# Exploring changes to a minibinder for enterobactin synthase component D

The target is enterobactin synthase component D from Escherichia coli.

Target sequence: MKTTHTSLPFAGHTLHFVEFDPANFCEQDLLWLPHYAQLQHAGRKRKTEHLAGRIAAVYALREYGYKCVPAIGELRQPVWPAEVYGSISHCGTTALAVVSRQPIGIDIEEIFSVQTARELTDNIITPAEHERLADCGLAFSLALTLAFSAKESAFKASEIQTDAGFLDYQIISWNKQQVIIHRENEMFAVHWQIKEKIVITLCQHD

Starting binder sequence: MTKKEKLVEVLKQFQGSDDIQALVDAVDKFIDEQEAEFESSEISSFLFKLGFTSLEVLKISKILNN

Here is the predicted structure of the unmutated complex.
């Protein structure tokens, strides 16, 4: 499978992007993964996304001197080496990974269509958040995509098992660089950027 | 039936199920067999319409992004 790696400094971290071409995928490409046997029954889309995500993760891990490929955990989560944390996300034909010494979550999303945004509004944000986001100066589809992605990144960065869903992660303020999310007694600073039709969010816990 | 409607029928099989991994496996298999293209946000919309909880949708979305 053809891939192109790039990196980008963001919010004090290095984001590792892998652009991939699913049309060039063949089953033998999976042999790059030590855990390839666990993917033999997965669909082609899952195989290509997983491979690209793990390639991005390997680039991110090299930053910390690791040469391993993250395994698949019992809940399908990536298994990171001791003393580091990481997060993987993908959207379309782009995979993104980051590694940190602190718990971290990243998310990459295509900006919602008007119809998708309309359908998701009440599931992602409360009426109070809707009012706050109405004044942010962003088109609503973009603002809602940012809310969705920011809450995903905060959820992924959280170390504590919780029953909190999208509506329990409350956006309480925002600015040009970050969104502040409150959940119970925890605060999350979620950094965000927009690139073309893509929203990228990053949350480091603590 | 449209690919959207067929995927919704697949997701209905998991209403009330605790087995998120089986749901993700079924979605993955469906996408491959039907050569379907759905973003995770579209799948989240379908799950919400089927009455999945906000927490379930977060967990499913996290797995689909990994």
């Amino acid at each position: 499978m053809k891939t192109t790696h790039t990196s980008l400094p963001f919010a004090g971290h290095t984001l590792h992007f892998v652009e991939f071409d699913p049309a060039n995928f063949c089953e033998q490409d999976l042999l790059w993964l030590p855990h390839y046997a666990q993917l033999q029954h997965a669909g082609r889309k899952r195989k290509t996304e997983h491979l690209a995500g793990r390639i991005a993760a390997v680039y991110a891990l090299r930053e910390y001197g690791y040469k391993c490929v993250p395994a698949i955990g019992e809940l399908r989560q990536p298994v990171w080496p001791a003393e580091v944390y990481g997060s993987i996300s993908h959207c379309g034909t782009t995979a993104l990974a980051v590694v940190s010494r602190q718990p971290i979550g990243i998310d990459i999303e295509e900006i919602f269509s008007v119809q998708t945004a309309r359908e998701l509004t009440d599931n992602i944000i409360t009426p109070a958040e809707h009012e706050r986001l109405a004044d942010c100066g962003l088109a609503f589809s973009l603002a809602l995509t940012l809310a969705f992605s920011a809450k995903e990144s905060a959820f992924k960065a959280s170390e504590i098992q919780t029953d909190a869903g999208f509506l329990d992660y409350q956006i309480i303020s925002w600015n040009k660089q970050q969104v502040i999310i409150h959940r119970e007694n925890e605060m999350f600073a979620v950094h965000w950027q927009i690139k073309e039709k893509i929203v990228i969010t990053l949350c480091q816990h603590d | 039936m449209t690919k959207k409607e067929k995927l919704v029928e697949v997701l209905k099989q998991f209403q009330g199920s605790d087995d998120i991994q089986a749901l993700v496996d079924a979605v993955d298999k469906f996408i491959d067999e039907q050569e379907a293209e759905f973003e995770s946000s579209e799948i989240s919309s379908f799950l919400f319409k089927l009455g999945f909880t906000s927490l379930e949708v977060l967990k499913i979305s996290k797995i689909l992004n990994n």

All structures and outcomes here, whether gains, losses or ties, are computed rather than measured.

## L64V

What happens when the binder's L64 is shortened to valine?

Result: Predicted binding is essentially unchanged, and the starting design remains the baseline. L64 hydrogen-bonds to target H90 through its backbone, which may not require leucine. The valine's placement is too uncertain to confirm this.

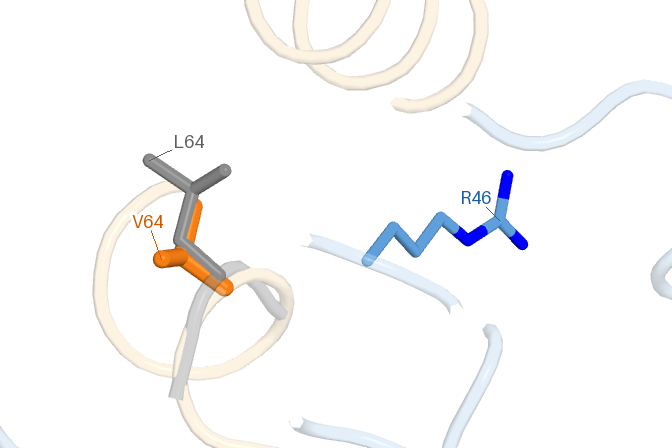
L64V near target R46, with the old side chain gray, the new one orange and the target blue. Here and below, any dashes link polar atoms that lie close in one sampled model; a bond that most other predictions lack is treated as absent in the text.

## K62F

How does phenylalanine fare in place of the binder's K62?

Result: Predicted binding is greatly improved, making this variant the baseline. Lysine lies against target F155 and K156; phenylalanine keeps both and also reaches Q77 and I160. The ring probably suits this partly hydrophobic patch better than a positive charge beside K156.

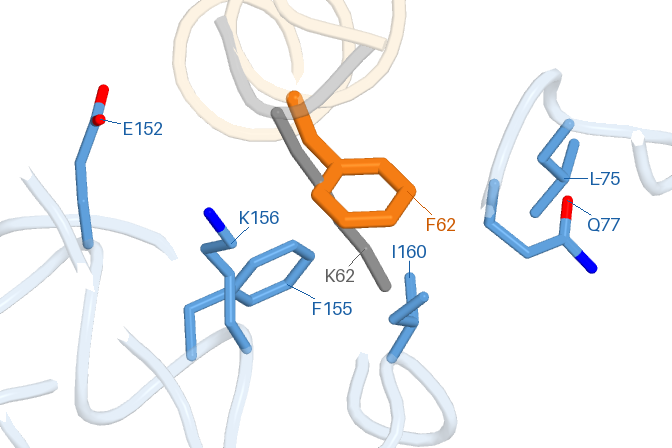
K62F among target Q77, F155, K156 and I160.

## K3N

Does K3N, in the binder's first helix, make a difference?

Result: The change is predicted to be helpful and is carried forward. Neither residue has a lasting contact with the target, so the interface offers no explanation.

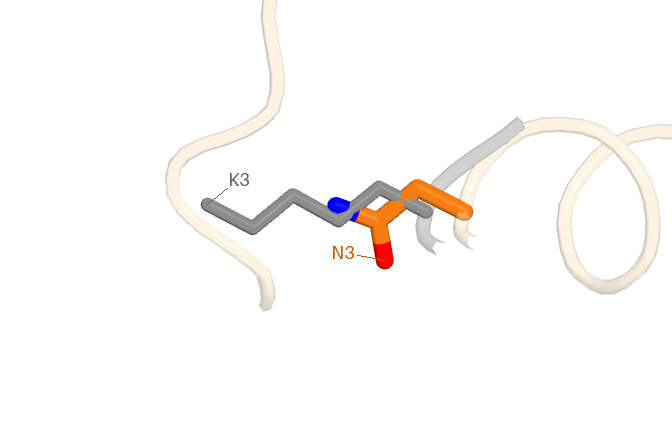
K3N, with no target residue close enough to show.

## S45K

What does lysine do in place of S45 in the binder's third helix?

Result: It is predicted to diminish binding sharply and is dropped. Serine hydrogen-bonds to target E119 and touches L120. Lysine forms a salt bridge with E119, but binder F48 loses contact with target I124 and F166. The longer side chain may disturb neighbouring packing.

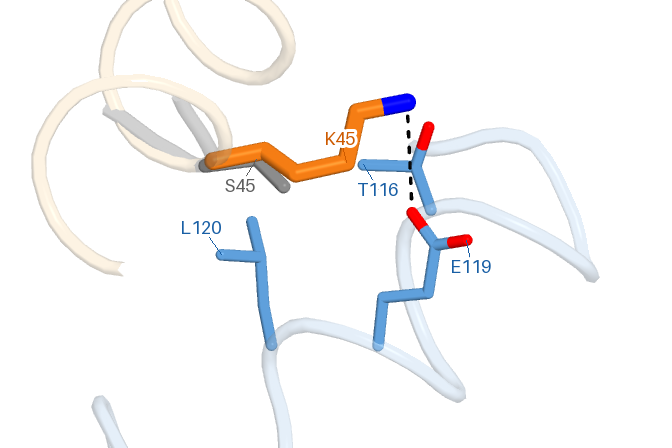
S45K beside target T116, E119 and L120.

## D32Y

What if D32, in the binder's second helix, becomes tyrosine?

Result: Predicted binding is reduced, so the baseline stands. Aspartate rests against target G43 and hydrogen-bonds to the R44 backbone. Tyrosine trades both for contact with target H41, apparently a poor exchange.

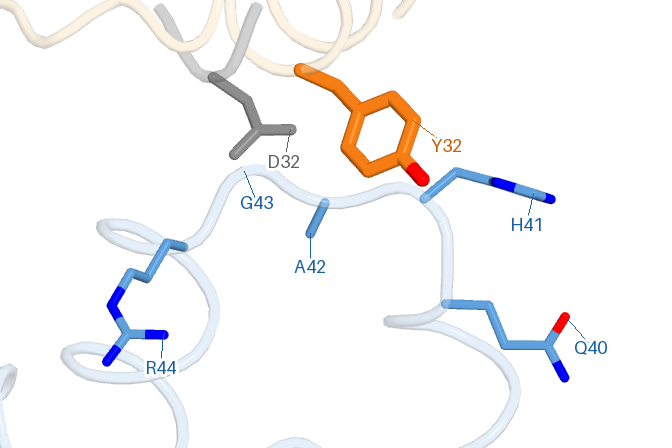
D32Y alongside target H41, G43 and R44.

## S61H and N66Q

How do S61H in the binder's fourth helix and N66Q at its tail perform together?

Result: The pair is predicted to boost binding and joins the baseline. Serine hydrogen-bonds to target E152; histidine bonds to both E109 and E152 and lies against F148. At the tail, glutamine keeps target R76 but loses Q77 and a backbone hydrogen bond to R46. This variant alone cannot separate their effects.

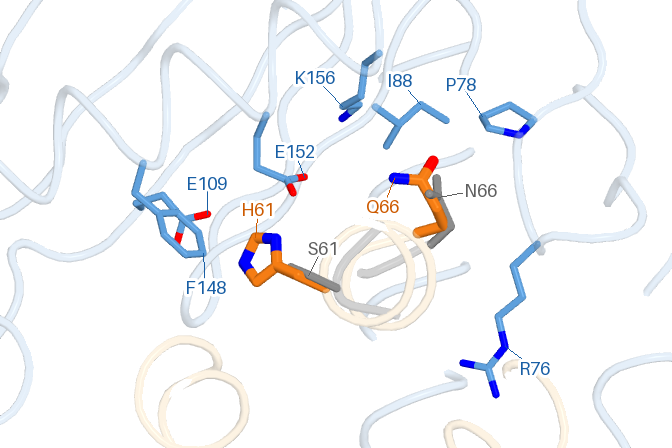
S61H and N66Q with target R76, E109, F148 and E152.

## Q66N

What follows from returning binder position 66 to asparagine?

Result: The reversal is predicted to be harmless, with no clear gain, so Q66 stays. Asparagine exchanges contact with target R76 for P78 and a backbone hydrogen bond to R46. Since either tail residue serves, S61H probably accounts for the preceding improvement.

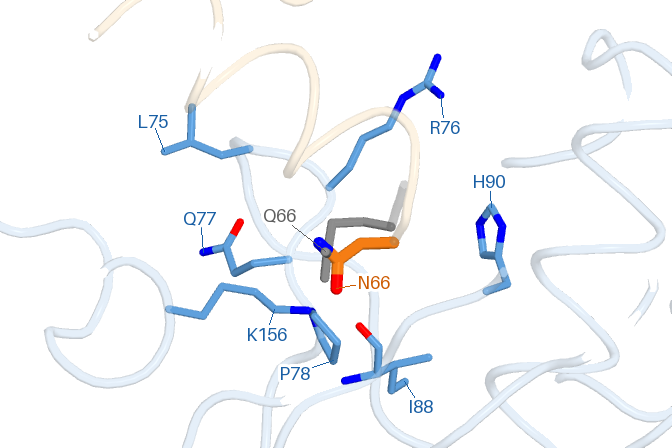
Q66N near target R76, Q77 and P78.

## E42Y

What is the effect of E42Y in the binder's third helix?

Result: Predicted binding is greatly reduced, and E42 is retained. Both residues only graze target T116, which does not explain the drop. The effect may be indirect, as hydrogen bonds from binder S45 to target E119 and binder H61 to target E152 disappear.

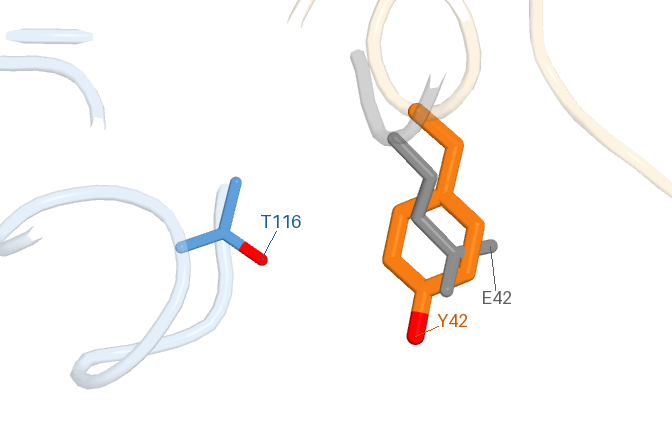
E42Y next to target T116.

## D32L

How does leucine compare with the binder's D32?

Result: This change is predicted to be harmful and is set aside. Leucine still touches target G43 but lacks the hydrogen bond to the R44 backbone. Tyrosine loses it too, suggesting that this polar link is what favors aspartate.

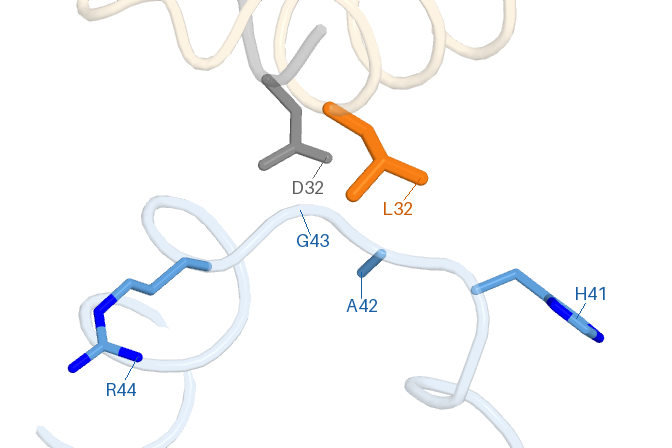
D32L beside target G43 and R44.

## S54T, L55E and Q66N

What comes of combining S54T and L55E, early in the binder's fourth helix, with Q66N?

Result: Predicted binding is improved, and all three enter the baseline. Threonine keeps serine's hydrogen bond to the target F166 backbone and loses the one to L167, while adding packing against N123 and L167. Glutamate extends leucine's contact with target D163 to A164 and G165, despite the like charge of nearby D168. Asparagine adds target Q77. Q66N is neutral alone, so the gain probably involves one or both of the other changes.

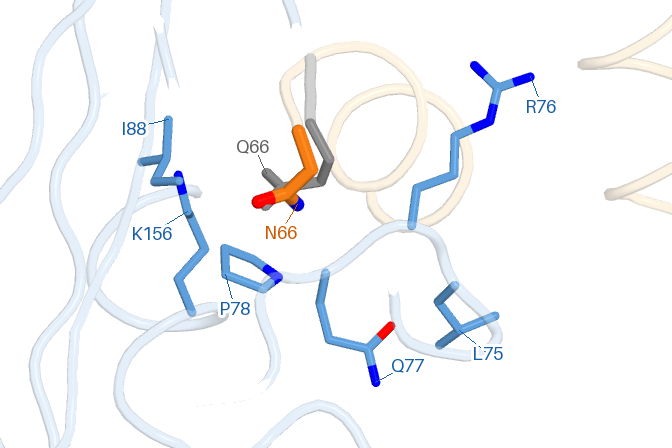
Q66N with target R76, Q77 and P78.

## H61R

What happens with arginine in place of the binder's H61?

Result: It is predicted to diminish binding, so histidine stays. Arginine replaces the hydrogen bond to target E109 with salt bridges to E109 and E152, and still touches F148. Its length may shift the binder, whose D25 loses a salt bridge with target R76.

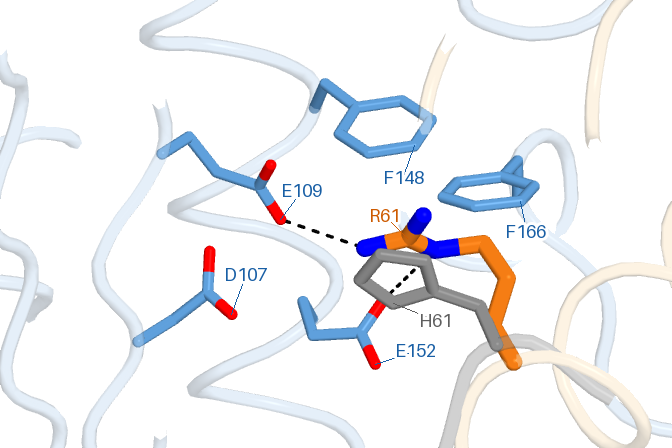
H61R among target E109, F148, E152 and F166.

## Q21H, D28Q and N65Q

How does the binder respond to Q21H and D28Q in its second helix, plus N65Q in its fourth?

Result: Predicted binding is slightly reduced, and the baseline holds. H21 reaches target L75, where Q21 only skims the surface. Q28 turns a salt bridge with target R76 into a hydrogen bond. Q65 keeps bonds to target S89 and H90 but loses D107. Either the lost charge or the lost bond could contribute.

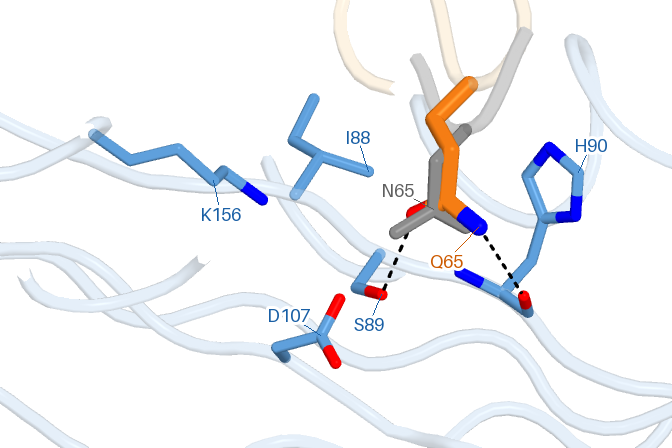
N65Q near target S89, H90 and D107.

## S44I, T54N and N65R

What about S44I in the binder's third helix, together with T54N and N65R?

Result: The combination is predicted to be harmful and is not kept. Isoleucine touches target F148, as serine does. N54 adds hydrogen bonds to the target backbone at N123 and L167, and R65 replaces a hydrogen bond to target D107 with salt bridges to D107 and E109. These richer contacts do not explain the decline, though burying polar groups can be costly.

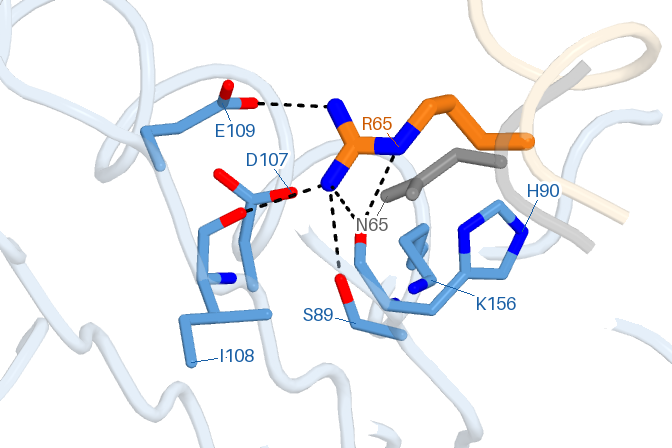
N65R with target S89, H90, D107 and E109.

## E55D and N65V

Where do E55D and N65V leave the binder?

Result: Predicted binding is reduced, so both are discarded. The shorter aspartate scarcely reaches target D163, A164 and G165, and valine gives up asparagine's hydrogen bonds to target S89, H90 and D107. Both ends of the helix lose contacts, and either could be responsible.

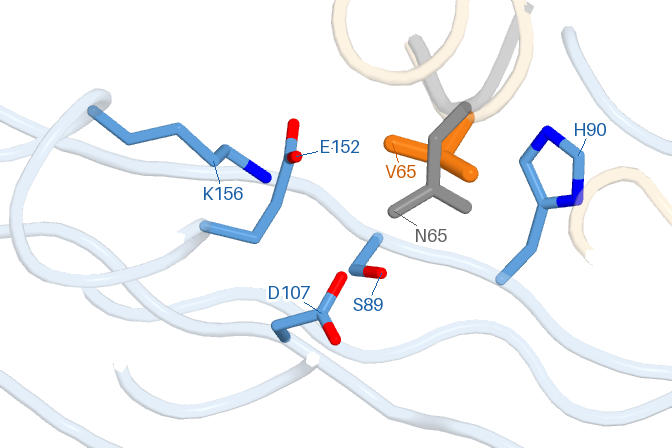
N65V facing target S89, H90 and D107.

## F48T and K59A

What is the outcome of F48T in the binder's third helix with K59A in its fourth?

Result: Together they are predicted to diminish binding, and neither is adopted. Phenylalanine lies against target L120, N123 and F166, whereas threonine reaches only N123, with a hydrogen bond. Alanine loses lysine's contact with target L75. Lost hydrophobic packing at either site is a plausible cause.

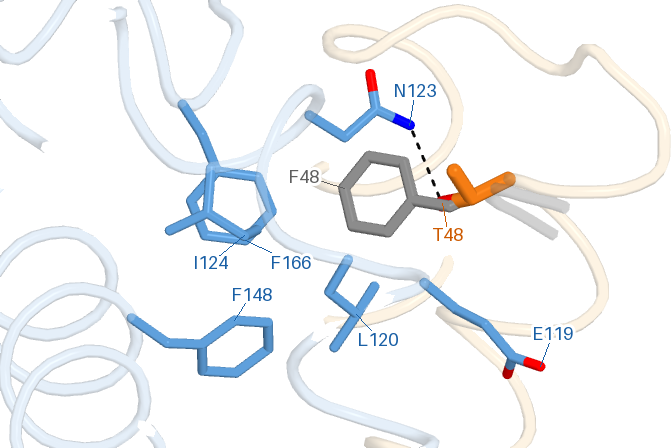
F48T near target L120, N123 and F166.

## D28E, T54M and H61Y

How does a binder carrying D28E, T54M and H61Y compare?

Result: Predicted binding is greatly reduced, leaving the baseline in place. E28 preserves the salt bridge with target R76, and Y61 keeps histidine's target partners E109, F148 and E152. Methionine abandons the hydrogen bond to the target F166 backbone and lies against I124, F148 and K151. That makes T54M a suspect, although it is not tested alone.

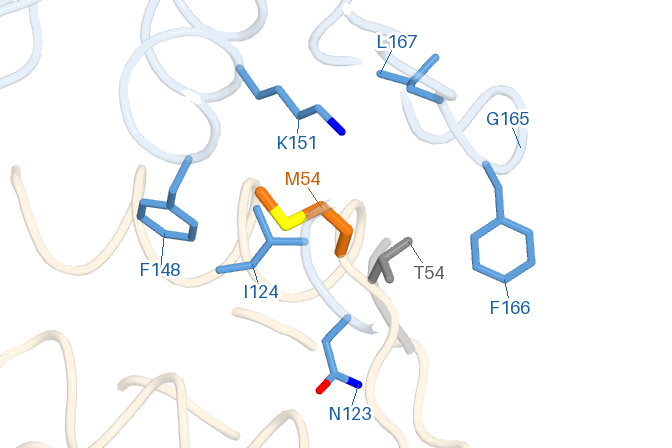
T54M among target I124, F148, K151 and F166.

## V24E and N66W

What do V24E in the binder's second helix and N66W at its tail bring?

Result: They are predicted to be harmful as a pair and are left out. Valine only brushes target R76, while glutamate forms a salt bridge with it. Tryptophan extends the tail's reach to target P78, K156 and I160. However, binder D28 loses its own bridge to R76, so new contacts may be displacing existing ones.

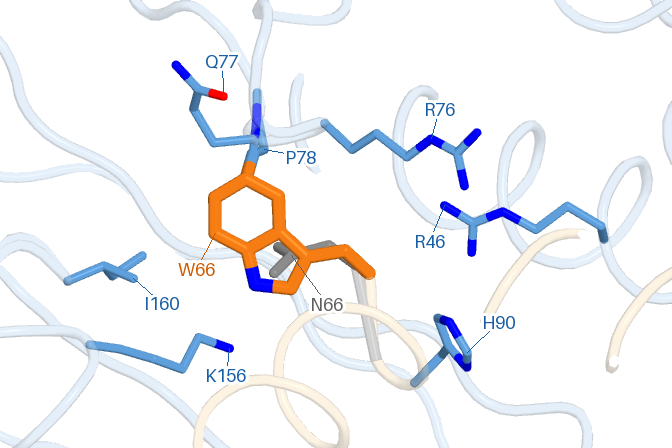
N66W with target R76, Q77, P78, K156 and I160.

## I43L

Does I43L, in the binder's third helix, matter?

Result: Predicted binding is about the same, and I43 remains. Neither of these similar hydrophobic residues consistently touches the target, which fits a neutral outcome.

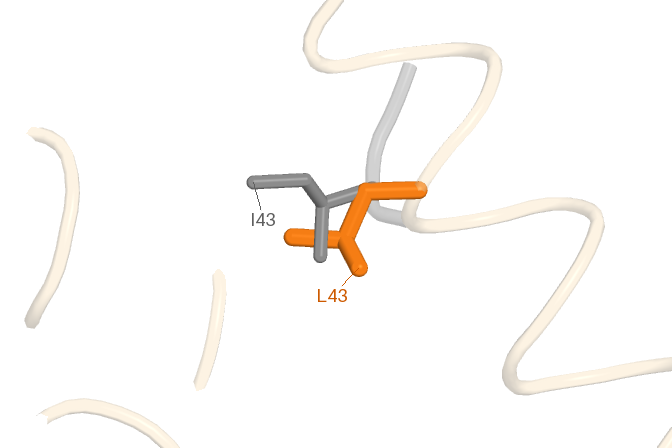
I43L, with no target residue near enough to draw.

## E55L, H61S and F62K

What if E55L, H61S and F62K restore the binder's starting residues at these positions?

Result: Predicted binding is sharply reduced, and the baseline is kept. Leucine loses target G165, serine loses target E109 and F148, and lysine loses target L75, Q77 and I160. This agrees with the earlier gains at positions 61 and 62, though each change's share is unknown.

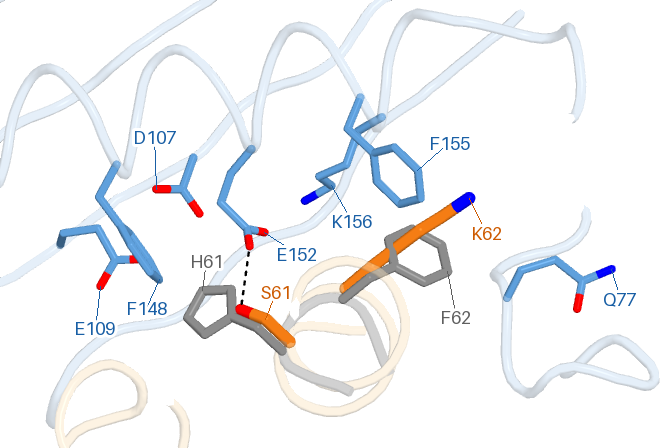
F62K and H61S with target Q77, E109, F148, E152 and F155.

## What does this target want from a binder?

The best design overall: MTNKEKLVEVLKQFQGSDDIQALVDAVDKFIDEQEAEFESSEISSFLFKLGFTTEEVLKIHFILNN

It carries K3N, S54T, L55E, S61H and K62F. Its predicted binding is greatly improved over the start, and its interface is modelled with confidence.

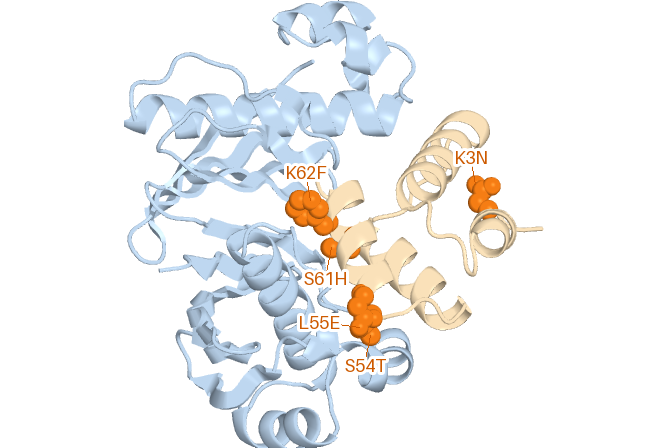
The final complex, with the target pale blue, the binder pale orange and side chains that differ from the start as orange spheres.

The predictions favor an interface centred on the binder's fourth helix. The clearest preferences are phenylalanine at 62, against target F155 and I160, and histidine at 61, pairing a hydrogen bond to target E109 with packing on F148. Binder L58 adds hydrophobic contact with target F155, F166 and Y169, though it is never varied. Combined changes give more tentative support to a small hydroxyl-bearing residue at 54, glutamate at 55 and asparagine at 65, which bonds to target S89, H90 and D107.

Elsewhere in the binder, the predictions favor aspartate at 32 for the target R44 backbone, and probably an aromatic ring at 48 for target L120 and F166. Acidic binder residues at 25 and 28 pair with target R76. N3 and E42 are preferred in the binder without a clear contact to explain why.

The predictions argue against lysine at 45, arginine at 61, tyrosine at 42, and leucine or tyrosine at 32. An added salt bridge or a bulkier side chain is no assurance of better predicted binding, especially when established contacts give way to it.